# A minibinder against a Phycisphaerae pyrophosphokinase

The binder covers a surface formed mainly by one helix and the edge of a neighbouring strand, where exposed tyrosines and small nonpolar side chains lie among charged residues. The target is 2-amino-4-hydroxy-6-hydroxymethyldihydropteridine pyrophosphokinase from Phycisphaerae. All structures and binding effects described here are computed, not measured.

Target sequence: MVTHEPQQARDSQPAIHSAPGHVFVALGSNLGDREAHIYYALAELDRTPGVRVLRCSALHETEPVGGPPGQERYLNAVAELDTQAPPRELLALLLEIERRHGRTRGEPDAPRTLDLDLLLYREEAIARPELTIPHPRMWQRDFVLRPLAELCGEAGLRALRERWAGERGPACTST

Starting binder, 65 residues: MVLDREELKEEIMKELVDYAEKIKDPKEKKKKKKELIKIFKDYYMNGGEPPNPEQLKIYEKIKKL

Structure prediction before any mutation:
Amino acid sequence: MVTHEPQQARDSQPAIHSAPGHVFVALGSNLGDREAHIYYALAELDRTPGVRVLRCSALHETEPVGGPPGQERYLNAVAELDTQAPPRELLALLLEIERRHGRTRGEPDAPRTLDLDLLLYREEAIARPELTIPHPRMWQRDFVLRPLAELCGEAGLRALRERWAGERGPACTST
Amino acid sequence: MVLDREELKEEIMKELVDYAEKIKDPKEKKKKKKELIKIFKDYYMNGGEPPNPEQLKIYEKIKKL
Repeated sequence: MVTHEPQQARDSQPAIHSAPGHVFVALGSNLGDREAHIYYALAELDRTPGVRVLRCSALHETEPVGGPPGQERYLNAVAELDTQAPPRELLALLLEIERRHGRTRGEPDAPRTLDLDLLLYREEAIARPELTIPHPRMWQRDFVLRPLAELCGEAGLRALRERWAGERGPACTST
Repeated sequence: MVLDREELKEEIMKELVDYAEKIKDPKEKKKKKKELIKIFKDYYMNGGEPPNPEQLKIYEKIKKL
């Protein structure tokens, strides 16, 4: 009896050619025109030589976590990138984009309009003071996990959680 | 709704045009118009292929800003 069919293993969409180890960035905004900040950031990423945005999740509106009362609500999304840029160069790009969007320095009262976080970089594990991959808090954040599941599917998210299983991530205080 | 790359480029252009249409300050609106023309050209004109009719509709909206 060889009526086995290969069709049920298609949880991940084949619209993008699969390669091991995808690059994922979280985008968030809770000040100013939140949608415009996110869409400009996506365009800035996609127009950088050697970087392409393959897909992006829907925008999710979420409550700020642990912030003072009356804080603006976030819009959150996750994007998948195709890039050969090394992780540290990619981090530098993300920081530069945040700066263009009105970055917060040690300077008083600069508005904070865009957060970009590197979540995953293919199969790499990185633990440096300025860069930890997988992002150490991504696994506890619904505002990351839900948009990420839109890109990789529930089975894909489950596989990612299993691959990176363990509550002993690198000690990192960045949020 | 997850967008693939070509759908995402279209969504970016549409949403940024909608944002620019709401700008009341004429100087800021003109600045954004110039930025959107650059993005449109990078997306649809610098690769050597002409924009398709749907992309041209977006360009017409940009030009009217």

The binder's opening loop runs along the target strand. Its first helix sets L8 against target V53 and C56, and lays I12, L16 and Y19 along the target helix. From its second helix, D42 and Y43 reach target R47 and D46, respectively. Each design is compared with the template, the best binder so far, which is initially this sequence.

Design 1. E11R, in the first helix, is expected to enhance affinity and enters the template. Both side chains lie against target Y39, so the contacts alone do not explain the gain. Removing a negative charge beside the aromatic ring may help.

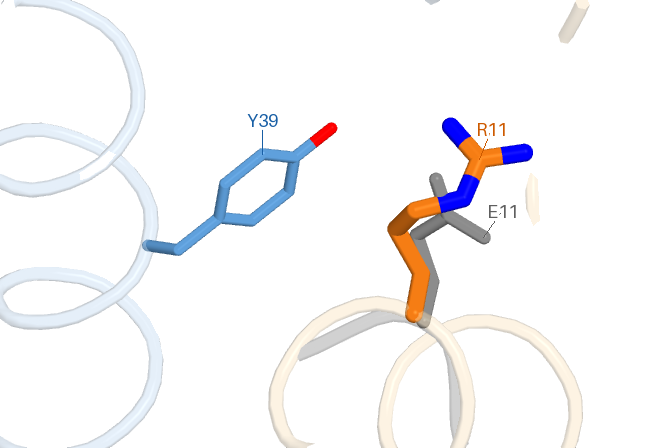
E11R beside target Y39, with the old side chain in gray, the new one in orange and the target in blue. Each close-up shows one of several predicted models, with close polar atoms joined by dashes; the text goes by what most predictions agree on, which may be fewer bonds.

Design 2. With D4N, L8Q, R11Q and D42N, predicted binding is far weaker, and the template stands. Q8 gives up leucine's packing against target V53 and C56, instead meeting R55 and hydrogen-bonding to the C56 backbone. Q11 adds a hydrogen bond to target Y39, N42 loses the salt bridge to target R47, and N4 has no lasting contact. Main-chain pairing with target L54 and C56 also disappears. A polar group at the nonpolar site of L8 is a plausible cause, though it is not tested alone.

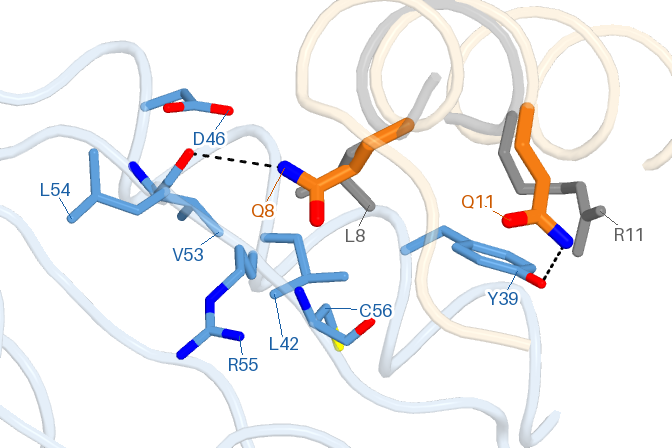
L8Q and R11Q with target Y39, V53, R55, C56 and their neighbours.

Design 3. K32V, in the second helix, gives stronger predicted binding and is kept. Lysine and valine both merely graze target Y40, but binder L16 now also reaches target A36. The benefit may be indirect, arising from how the helices settle.

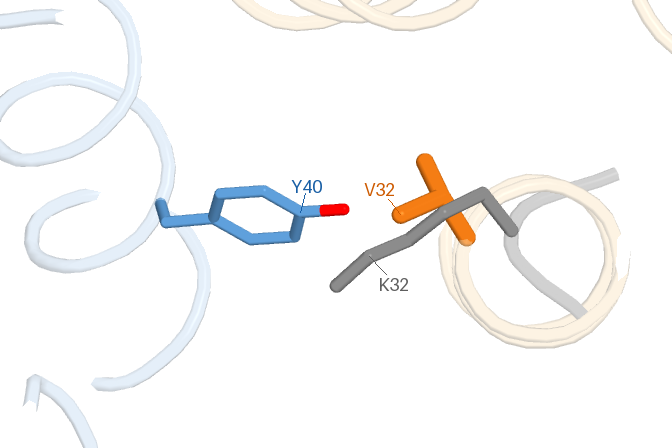
K32V near target Y40.

Design 4. I39Q leaves predicted binding about the same and is not adopted. This second-helix position trades packing against target R47 for a hydrogen bond to it, while binder D42 loses its salt bridge to that arginine. Contacts also shift along the first helix, and the gains and losses may cancel.

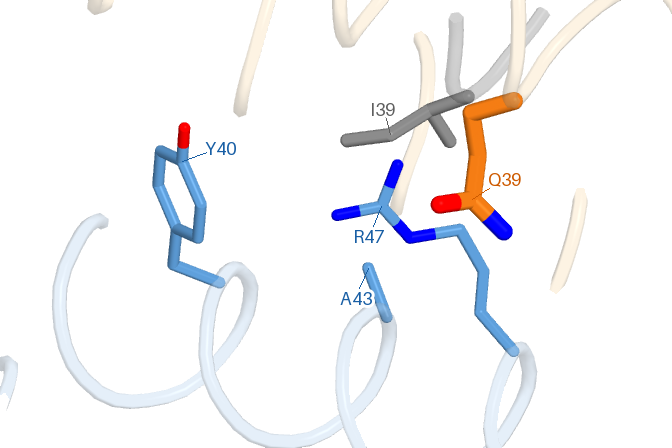
I39Q with target Y40, A43 and R47.

Design 5. L8Q, L16M, L36K and D42E are expected to reduce affinity greatly and are discarded. No reliable pose emerges, so the new contacts are unknown. In the template, L8 and L16 supply nonpolar packing, L36 brushes target Y40 and D42 pairs with target R47. L8Q, shared with design 2, is a suspect, but any of the four could contribute.

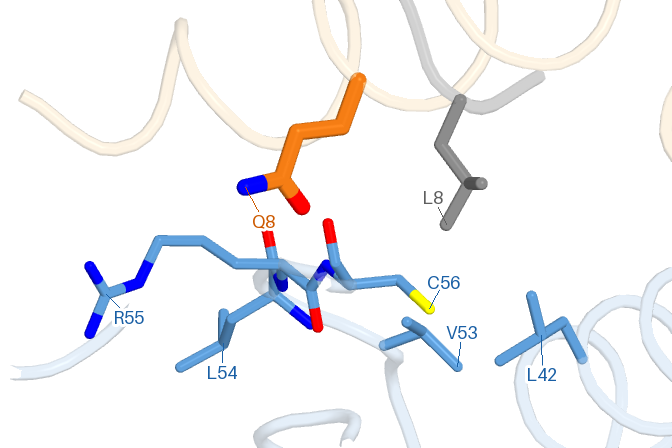
L8Q with target L42, V53, L54, R55 and C56.

Design 6. Predicted binding is weaker with R5Y and Y19W, and neither is retained. Y5 keeps the main-chain bond to target L54 but offers target D46 a hydrogen bond in place of a salt bridge. Farther along the first helix, W19 still meets target D33 and A36 but loses Y40. Either loss could account for the result.

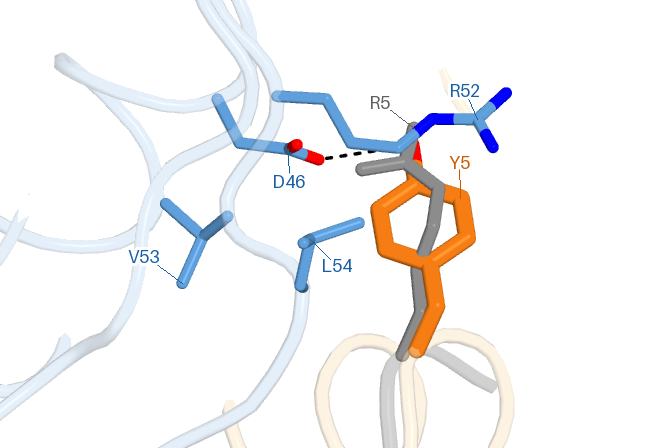
R5Y with target D46, R52, V53 and L54.

Design 7. R5Q, L8W, I12W and V32L make predicted binding far weaker, leaving the template as it is. The binder cannot be placed with confidence. L8 and I12 normally fit against target V53, C56, Y39, L42 and A43, where two tryptophans may be too bulky. Glutamine also cannot reproduce the salt bridge from R5 to target D46.

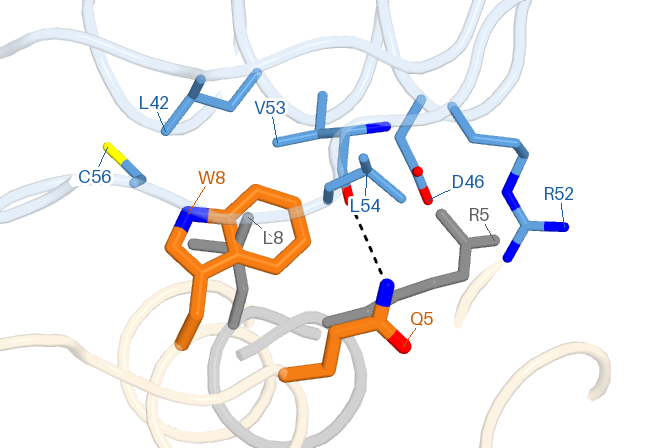
L8W and R5Q with target L42, D46, R52, V53, L54 and C56.

Design 8. K38E and Y43F are expected to enhance affinity, and both join the template. Without the hydroxyl, F43 loses a hydrogen bond to target D46, but its ring stays against that residue and also meets target A43, as binder I39 now does. Position 38 only skims target R47, although a negative charge may suit that neighbourhood. Closer nonpolar packing, better charge matching or both could be responsible.

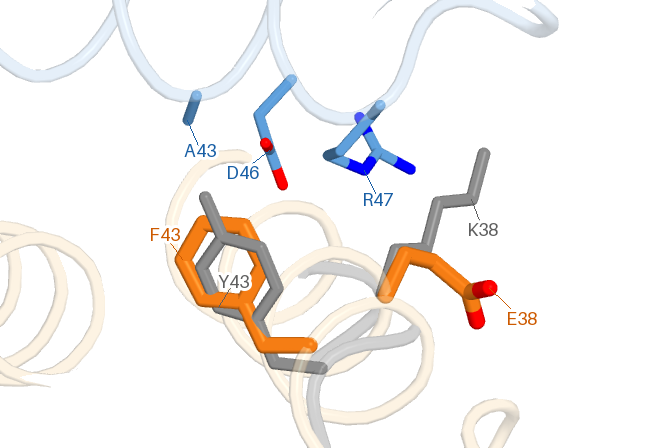
Y43F and K38E with target A43, D46 and R47.

Design 9. The charge reversals E7K and K31E weaken predicted binding and are dropped. Neither position holds a contact with the target before or after, so the interface offers no direct explanation.

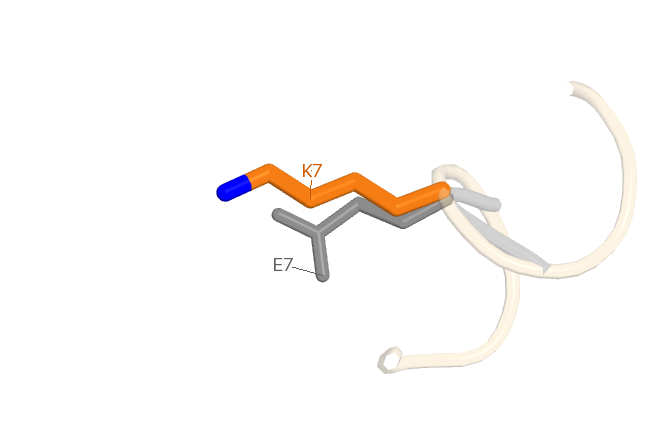
E7K, with no target residue near enough to show.

Design 10. L56I makes no appreciable difference to predicted binding, and the template keeps leucine. This conservative replacement lies in the third helix, where neither side chain engages the target.

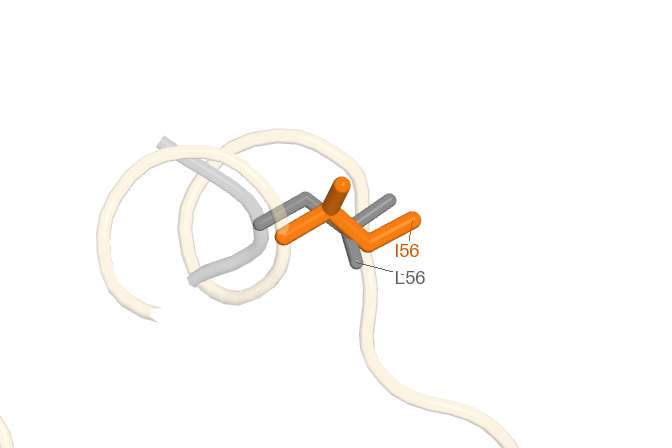
L56I, with no target residue within drawing range.

Design 11. Predicted binding is stronger with M1S, K9R, E15H and E60K, and all four are carried forward. Whereas K9 hardly reaches target D46, R9 forms a salt bridge with it. H15 removes a negative charge close to target E35 and rests against both that residue and target Y39. These two replacements seem the likeliest contributors, since position 1 stays marginal and position 60 makes no steady contact, but their effects are not separated.

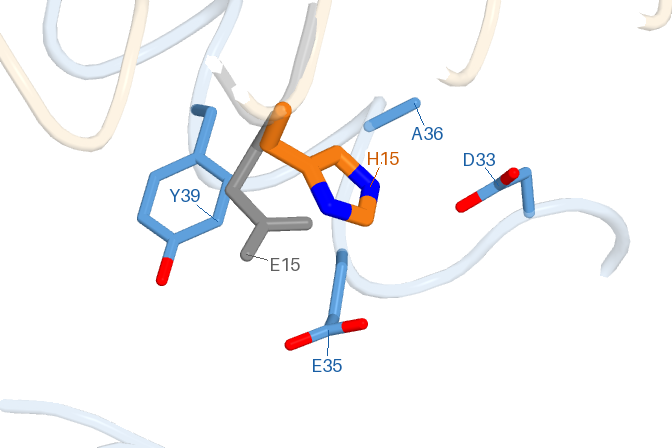
E15H with target D33, E35, A36 and Y39.

Design 12. I39W is expected to reduce affinity, so isoleucine stays. Tryptophan keeps the contacts with target Y40, A43 and R47 and adds E44. However, binder D42 loses its packing against target R47, and binder F43 against target D46. The large ring may gain its extra contact by displacing its neighbours.

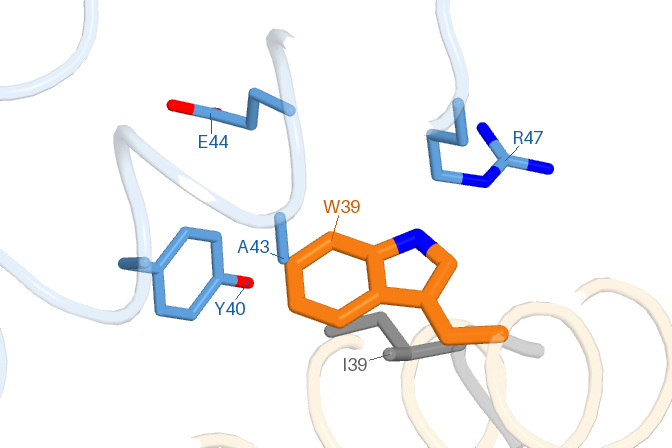
I39W with target Y40, A43, E44 and R47.

Design 13. With R11V, predicted binding is essentially unchanged, and arginine remains. Valine also rests against target Y39. That a small neutral residue serves equally well suggests that design 1 benefits more from losing glutamate than from gaining a positive charge.

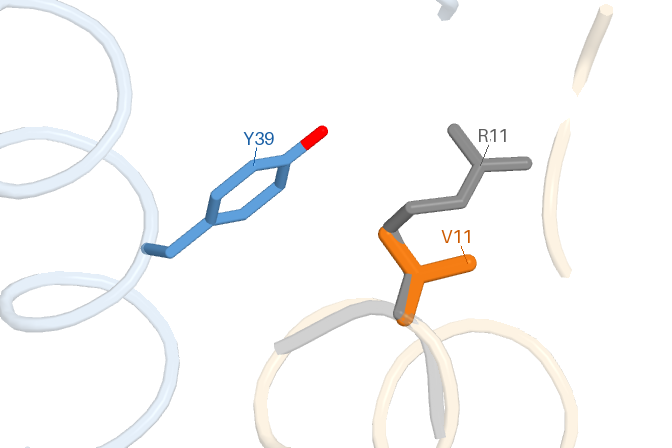
R11V beside target Y39.

Design 14. L3K has little effect on predicted affinity and is not taken up. The opening loop loses its main-chain bond to target C56, and binder V2 leaves target R55, E150 and L151. New hydrogen bonds from binder R11 to target Y39 and the C56 backbone may compensate.

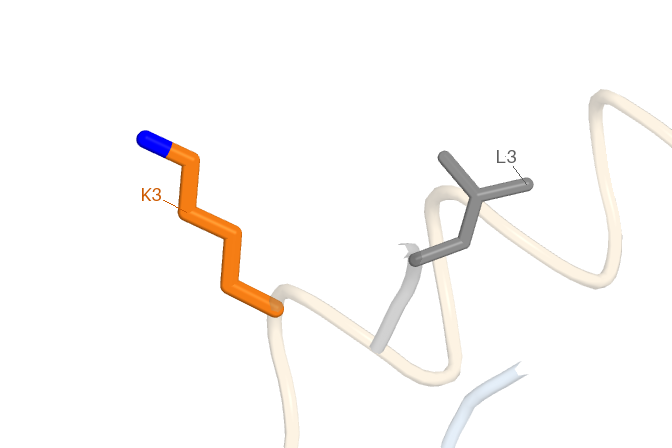
L3K, with the old binder laid onto the new pose and no target residue close enough to show.

Design 15. L3I, R9H, I12Q and Y19F yield weaker predicted binding and are set aside. I3 preserves the main-chain bond to target C56, but H9 exchanges the salt bridge to target D46 for a hydrogen bond. Q12 bonds to the backbone of target Y39 while giving up L42 and A43, and F19 loses target Y40. The new polar bonds may not repay the lost packing and charge pairing.

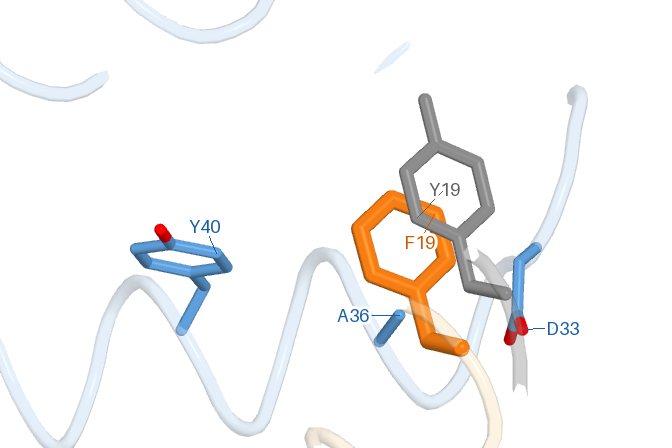
Y19F with target D33, A36 and Y40.

Design 16. S1L, R9Q, Y19F and F43L are expected to reduce affinity sharply, and the template is unchanged. Q9 makes only a hydrogen bond to target D46. Neither L43 nor binder I12 now packs against target A43, and binder L3 loses its main-chain bond to target C56. L1 remains peripheral and F19 keeps all of tyrosine's partners here, which points tentatively to positions 9 and 43.

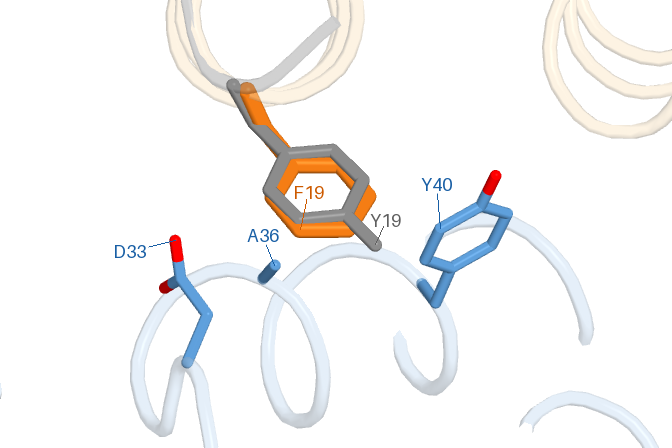
Y19F beside target D33, A36 and Y40.

The best binder overall is design 11, whose predicted binding is far stronger than that of the starting sequence. It carries M1S, K9R, E11R, E15H, K32V, K38E, Y43F and E60K.

Final sequence: SVLDREELRERIMKHLVDYAEKIKDPKEKKKVKKELIEIFKDFYMNGGEPPNPEQLKIYKKIKKL

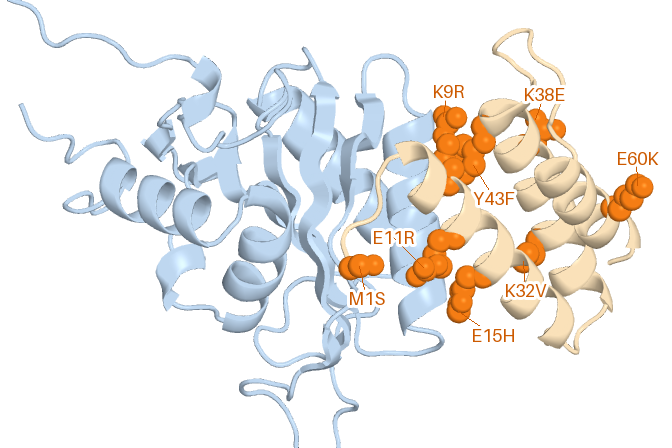
The final complex, with the target in pale blue, the binder in pale orange and side chains that differ from the start as orange spheres.

The predictions favor a nonpolar core of moderate size: binder L8, I12 and L16 against target V53, C56 and the helix face from A36 to A43, with binder I39 and F43 closing around target A43. Binder Y19 covers target D33, A36 and Y40. At the rim, they favor arginines at binder positions 5 and 9 for target D46, no acid at positions 11 and 15 near target Y39 and E35, and valine over lysine at 32. Binder D42 complements target R47, although that salt bridge, like the loop's bond to target C56, can be lost without predicted cost when other contacts form.

The replacements to avoid are tryptophan at binder position 39, glutamine or tryptophan at 8 and 12, and those that remove a salt bridge to target D46. Replacing Y19 or shrinking F43 also warrants caution. Only the warning about position 39 rests on a single replacement; the others are inferred from combinations.